# Substitutions at the interface of an antibody Fv with a PadR family regulator

The target is a PadR family transcriptional regulator from Streptomycetaceae, or possibly one domain of it: MATPQAAWTRAVLTLCLLGVLDREGPSYGYALLGRLHAAGLDAVKPATLYPALTRLAEEGAVDVRWTAGEQGPGRKYYGLTDEGRRRLAEQRAAWTAFHGTVTRLAGEGGGEGPAAEPEPETEPGPGEEPEGDEA

The starting binder is an antibody Fv: VH: EVQLVQSGAEVKKPGSSVKVSCKASGGSFSDLDISWVRQAPGQGLEWMGVILHPVNKTNYAQKFQGRVTITADESTSTAYMELSSLRSEDTAVYYCARAIFSDDSWVLFYWGQGTLVTVSS VL: NFMLTQPHSVSESPGKTVTISCTRSSGSIGDSAVQWYQQRPGSAPTTVIYEDSKRPSGVPDRFSGSIDSSSNSASLTISGLKTEDEADYYCQSVDLEEDLVVFGGGTKLTVL

Modelled complex:
């Protein structure tokens, strides 16, 4: 994995977490970590993930439920709240605008004559840098 | 009652490989997160690695990286640990344990009975 | 990476109280919960404390766990010591930066 991807992952971590919870419903932290890794975000570590989940819970974007452990530890499940859904919708739109802006600024093109156009300049970007990533 | 049952003791020659099985039964398991820990004669516990199933994510202790492979078969509720390029210092009892990540830590719960692997010439 | 340091051995008389320490070499002991395992001779380990201070079902309440931030350590305390408590005891935590399980070196408890 490229070093820039690790830094970018830190910026988008909470957006990705909210997205996974929206798509798949309540989940526990290590399962969320596994899903991020399976999607190619291998730089995310428990030391980064759990503070992000704690912040989301403190801000009311996720709720926390403990399952009972029959003869040992239970699992802490995180579920998306109405505030979390609102935040996800807002951040999805901002990411689309931001992504478009970065692609336009960093993309190829503007040369002497078109042999091949760079990627579309009209694609909306996300609008702002995503939050909450760490390795 | 949750049980982890491991395969029987093995005697191996240096340079060979061993594969130990760990079958989970009893209780309700929706996934099979299994950690492997070994203990040389007269020594302490030494963590080898963990597998998170069905995500199929493995993490290995640095000491065993490149020699250990941990796998799981959900259909049989069985985890496996394979250690290659065996040396006499790999003589140990190998334990599996059900691993549960709770409150920012791994808890090793429901330990197997252990499998003695003896490496001798 | 950090180490967890335990005394090599401790001993105490039946009926008394013993405390086994587990000191973390770097970072904070509070960063990841501490577990304690008991291993009697010839047997597999069993969990006697998890999440710093919680007892699994069936573990007597004379077993307790605690954290001391000032000494950067965890402790297992066994009160009302019984001869059946004679065993090796291991603390365990996690290096959350590296996602690695870390065991202490183990403590042999002798009940005299």

Binder residues carry the prefix H: (heavy chain) or L: (light chain), and target residues have none. Numbering is sequential along each chain and follows no antibody scheme. All structures and outcomes here are computed predictions, not laboratory measurements.

The site comprises Y28 and the helix after it (Y30, G34, R35, H37), a second helix (P46, A47, Y50), and the loop from E70 to R75. In the starting design, CDR-H2 meets the first helix, CDR-L3 meets the second, and CDR-H3 reaches both helices and the loop. Each variant is compared with the template, meaning the best design so far.

## Q71 and the helix around G34

The first variant carries L:S57Q in CDR-L2, where the serine only grazes Q71. As far as predicted binding goes, the substitution is about neutral. The longer glutamine rests against Q71, but this contact appears to add little, and the starting design remains the template.

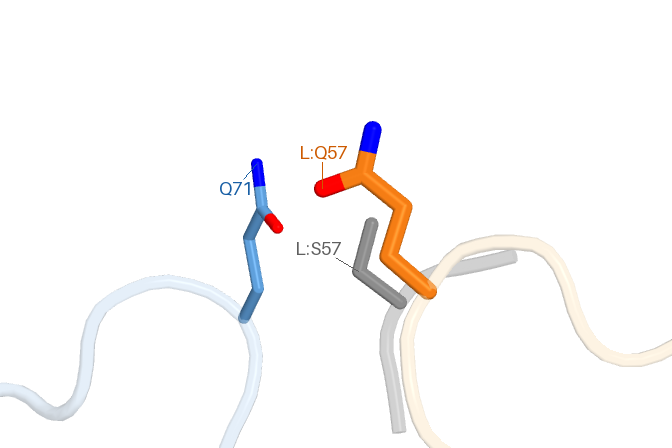
L:S57Q beside Q71, with the old side chain in gray, the new one in orange and the target residue in blue. In every panel, a dashed line is a polar contact in that particular model; some don't hold up in repeat predictions, and the text doesn't count them.

H:V55N replaces a CDR-H2 valine in marginal contact with G34 and R35. The predicted interface is worse than the template's, and the substitution is dropped. The variant cannot be placed on the target with confidence, so its contacts offer no explanation. A polar amide may suit this helix surface less well than a small nonpolar group.

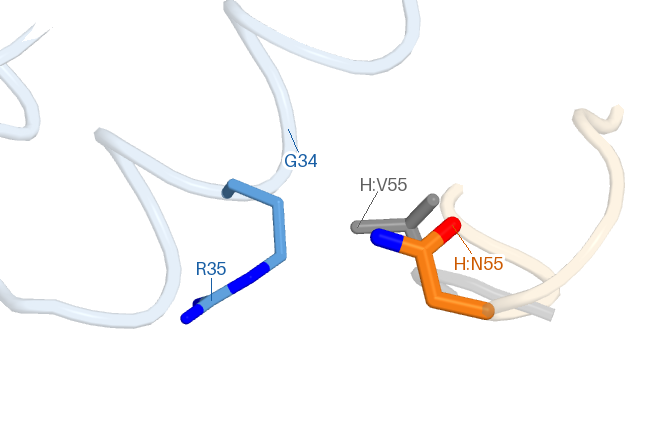
H:V55N with target residues G34 and R35.

The next variant combines H:K57Y with L:S57Q. The CDR-H2 lysine lies against H37, while the serine brushes Q71. Its computed binding is judged better than the template's, and both substitutions are carried forward. H:Y57 keeps the H37 contact and extends over Y30 and G34, whereas L:Q57 hardly reaches Q71. Since L:S57Q alone is neutral, the gain probably comes from the tyrosine, whose ring can cover the surface left open by a glycine.

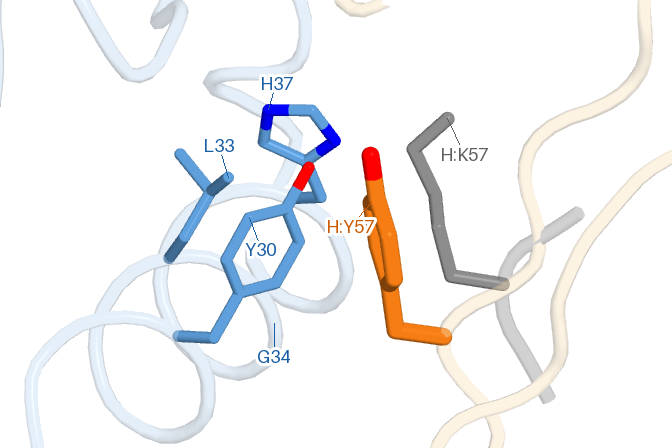
H:K57Y with target residues Y30, L33, G34 and H37.

## Around Y30, E70 and P73

L:D99E lengthens a CDR-L3 aspartate that hydrogen bonds to Y30 and lies against Y30 and P46. The modelled outcome for target engagement is essentially no change, and the template stands. The glutamate retains only P46. Nearby, L:L96 loses its packing with P46 and A47 and its backbone hydrogen bond to A47, while H:Y57 gains L33. These CDR-L3 contacts therefore seem dispensable or readily offset.

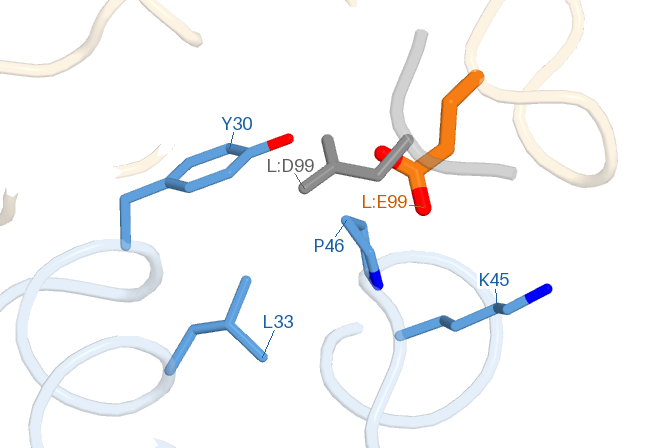
L:D99E with target residues Y30, L33, K45 and P46.

H:S28T adds a methyl group to a CDR-H1 serine that just reaches E70. The change is predicted to be neutral for binding and is not retained. The threonine has no persistent target contact, which suggests a peripheral position.

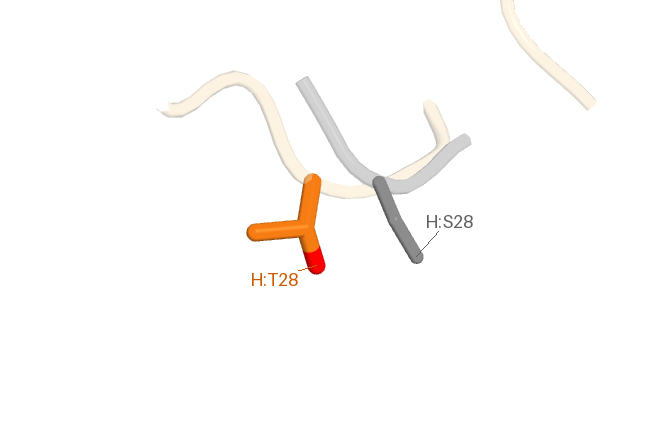
H:S28T, with the old binder laid onto the new pose and no target residue close enough to draw.

H:Y57M exchanges the tyrosine covering Y30, G34 and H37 for a flexible nonpolar side chain. This leaves the predicted stability of the complex about unchanged, and the tyrosine stays. Methionine contacts Y30, L33 and H37, while the hydrogen bond from H:D33 to Y28 and the contact of L:L96 with P46 disappear. An aromatic ring seems unnecessary here, provided an uncharged side chain spans Y30 and H37.

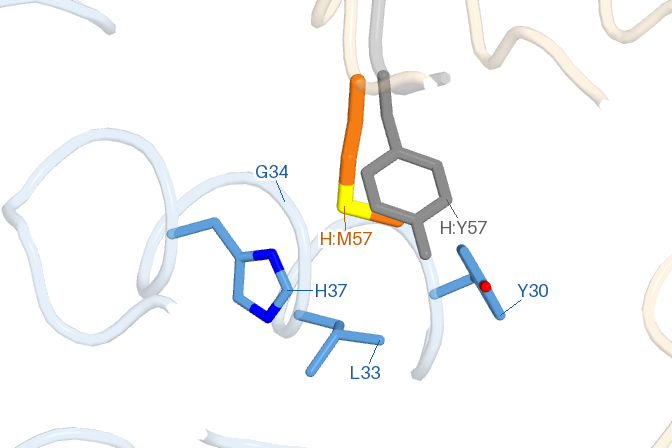
H:Y57M with target residues Y30, L33, G34 and H37.

L:E51Y replaces a CDR-L2 glutamate that skims P73. For binding to the target, it is expected to be neutral, and the template is unchanged. The tyrosine settles against P73, but L:L96 loses its P46 contact and its backbone hydrogen bond to A47. The gain and losses may cancel, or each may matter little.

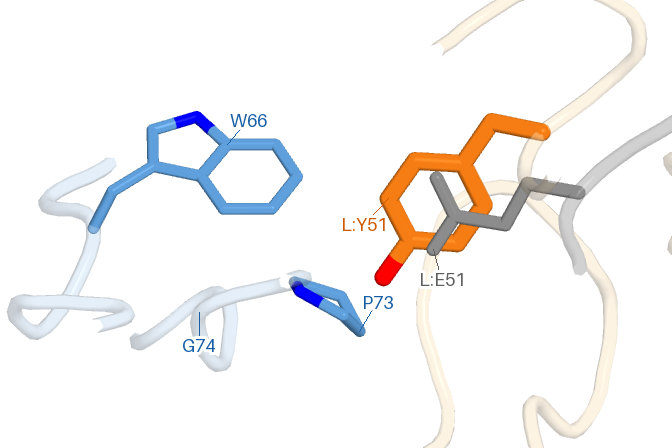
L:E51Y with target residues W66, P73 and G74.

## The two helices near Y30 and Y50

H:F101D puts a small acidic residue in place of a CDR-H3 phenylalanine packed against Y30 and Y50. The predicted interface is better, and this variant becomes the template. The aspartate lies against Y28 and Y30 and hydrogen bonds to Y50 and to the backbone of G29 and Y30. H:Y57 also gains contact with L33, and H:D104 with Y50. Backbone NH groups in a helix's first turn lack partners within the helix, so a carboxylate capping G29 and Y30 plausibly offers more than the ring does.

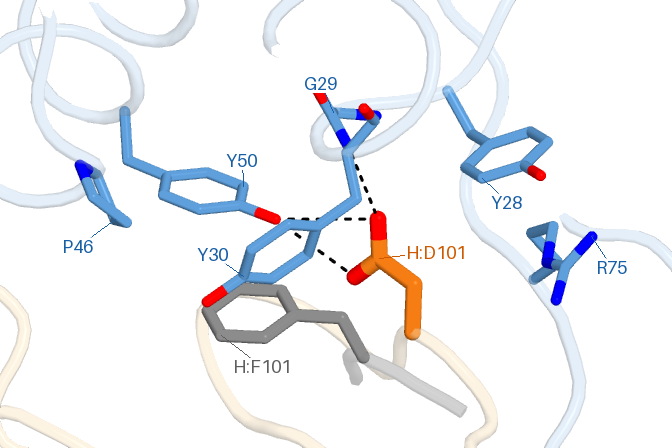
H:F101D with target residues Y28, G29, Y30, P46, Y50 and R75.

H:D101T then replaces that aspartate, bonded to the helix backbone and Y50, with an uncharged, branched residue. Its computed binding is judged far worse, and H:D101 stays. Threonine touches only Y30 and makes none of those hydrogen bonds. The surroundings also shift: H:D33 loses its bond to Y28, H:D104 leaves Y50, H:R98 moves away from R75, and H:D103 meets Y50 and K76. Small size and polarity are apparently insufficient, which supports a specific role for the carboxylate.

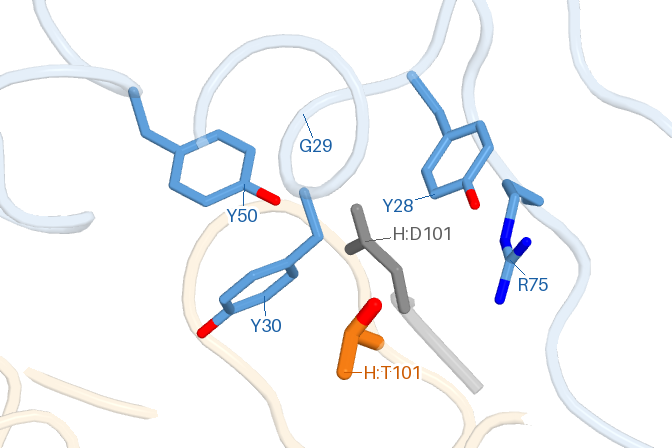
H:D101T with target residues Y28, G29, Y30, Y50 and R75.

L:D99W introduces a bulky ring where the aspartate hydrogen bonds to Y30 and contacts Y30 and P46. The change is neutral for modelled binding and is not kept. Tryptophan gives up the hydrogen bond and spreads across Y30, L33, H37 and P46, while H:Y57 loses L33 and gains a hydrogen bond to H37. With aspartate, glutamate and tryptophan each faring much the same, this position appears tolerant.

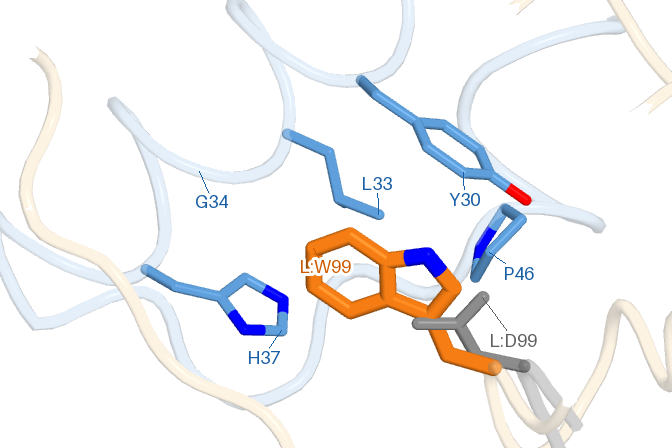
L:D99W with target residues Y30, L33, G34, H37 and P46.

## The E70–R75 loop and the helical surfaces

H:R98F replaces a CDR-H3 arginine whose positive charge sits close to that of R75. It is predicted to stabilize the complex greatly and joins the template. The phenylalanine makes only slight contact with R75. Elsewhere, H:V50 gains Y30, H:V55 shifts from A31 to R35, H:Y57 leaves L33, and H:W106 trades a hydrogen bond to Y30 for contact with P46. Relief of charge repulsion is the likeliest reason, although the ring may also help by reshaping the base of CDR-H3.

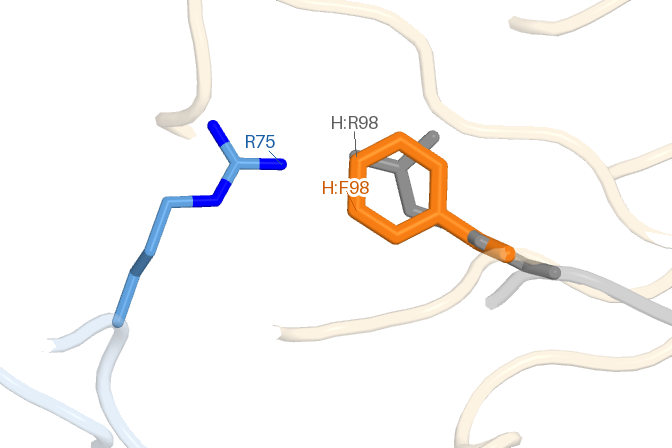
H:R98F with target residue R75.

L:Q57L and L:E97M together make two polar positions nonpolar. The glutamine contacts Q71 and shares a backbone hydrogen bond with it, and the CDR-L3 glutamate rests on A47. Predicted engagement of the target shows no real change, and neither is retained. Both new residues reproduce the old contacts, probably because backbone bonding and simple packing do not require a polar side chain.

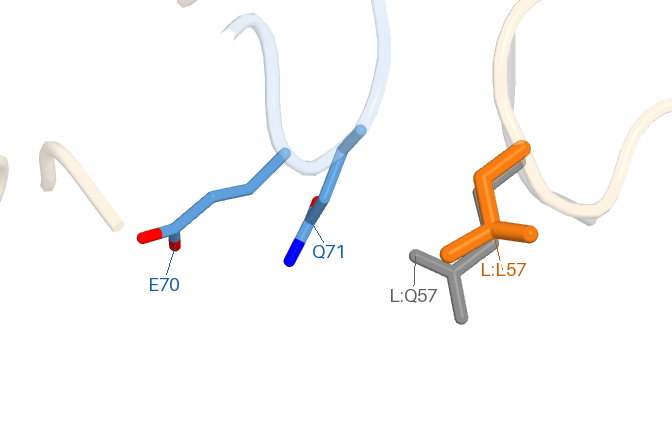
L:Q57L with target residues E70 and Q71.

H:W106F shrinks a CDR-H3 aromatic residue that lies against Y30 and P46 and hydrogen bonds to Y50. In terms of expected binding, the substitution is neutral, and the template keeps tryptophan. Phenylalanine contacts only Y30, suggesting that the indole's additional interactions contribute little.

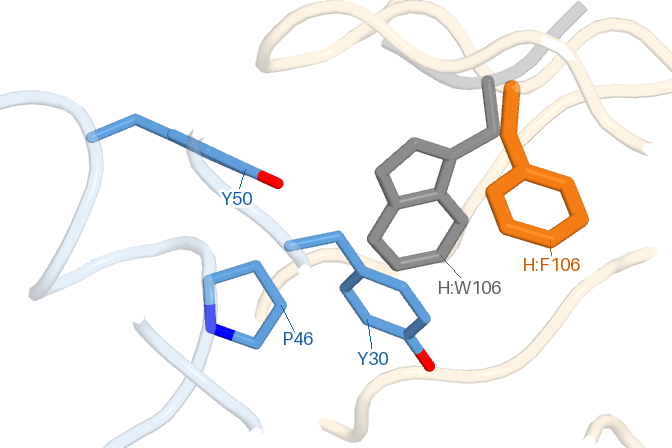
H:W106F with target residues Y30, P46 and Y50.

H:Y57K is paired with H:F109A. The tyrosine covers Y30, G34 and H37, and the CDR-H3 phenylalanine lies along Q71, G72 and P73. The predicted interface is far worse than the template's, and both substitutions are discarded. Lysine retains only H37, and alanine only P73. H:V50 also loses Y30, while H:W106 leaves P46 and regains its hydrogen bond to Y30. Reduced packing on the helix and loop probably explains the loss, but the share due to each substitution is unresolved.

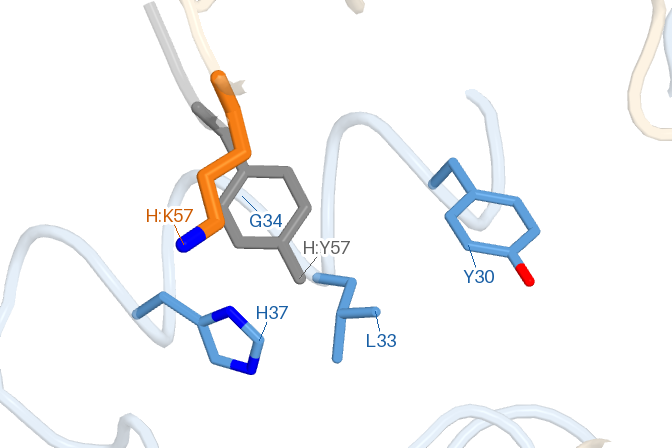
H:Y57K with target residues Y30, L33, G34 and H37.

## The whole interface

The best design carries H:K57Y, H:R98F, H:F101D and L:S57Q. Its interface is modelled with confidence, and its predicted binding is far better than that of the starting design.

Its sequence is: VH: EVQLVQSGAEVKKPGSSVKVSCKASGGSFSDLDISWVRQAPGQGLEWMGVILHPVNYTNYAQKFQGRVTITADESTSTAYMELSSLRSEDTAVYYCAFAIDSDDSWVLFYWGQGTLVTVSS VL: NFMLTQPHSVSESPGKTVTISCTRSSGSIGDSAVQWYQQRPGSAPTTVIYEDSKRPQGVPDRFSGSIDSSSNSASLTISGLKTEDEADYYCQSVDLEEDLVVFGGGTKLTVL

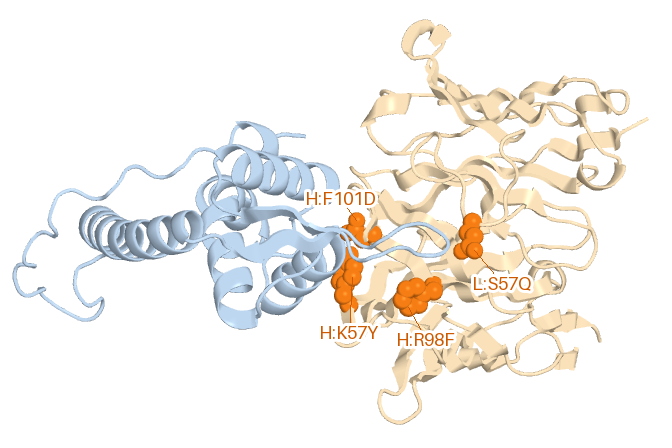
The final complex, with the target in pale blue, the binder in pale orange and side chains that differ from the start as orange spheres.

The predictions favor three features. H:101 is best filled, among the residues tried, by an aspartate that reaches Y50 and the backbone at the start of the Y30 helix. H:98 favors uncharged phenylalanine over arginine beside R75. H:57 favors a large, uncharged side chain, tyrosine or methionine, spanning Y30 and H37. The target loop around P73 is covered by H:I100, H:V107, H:F109 and L:Y50, and this packing seems worth preserving, although none of these residues is varied alone.

The substitutions tried at H:28, H:106, L:51, L:57, L:97 and L:99 make little predicted difference, even when they add contacts. The predictions argue against a positive charge next to R75, threonine in place of H:D101, asparagine in place of H:V55, and giving up the packing at H:57 and H:109 together.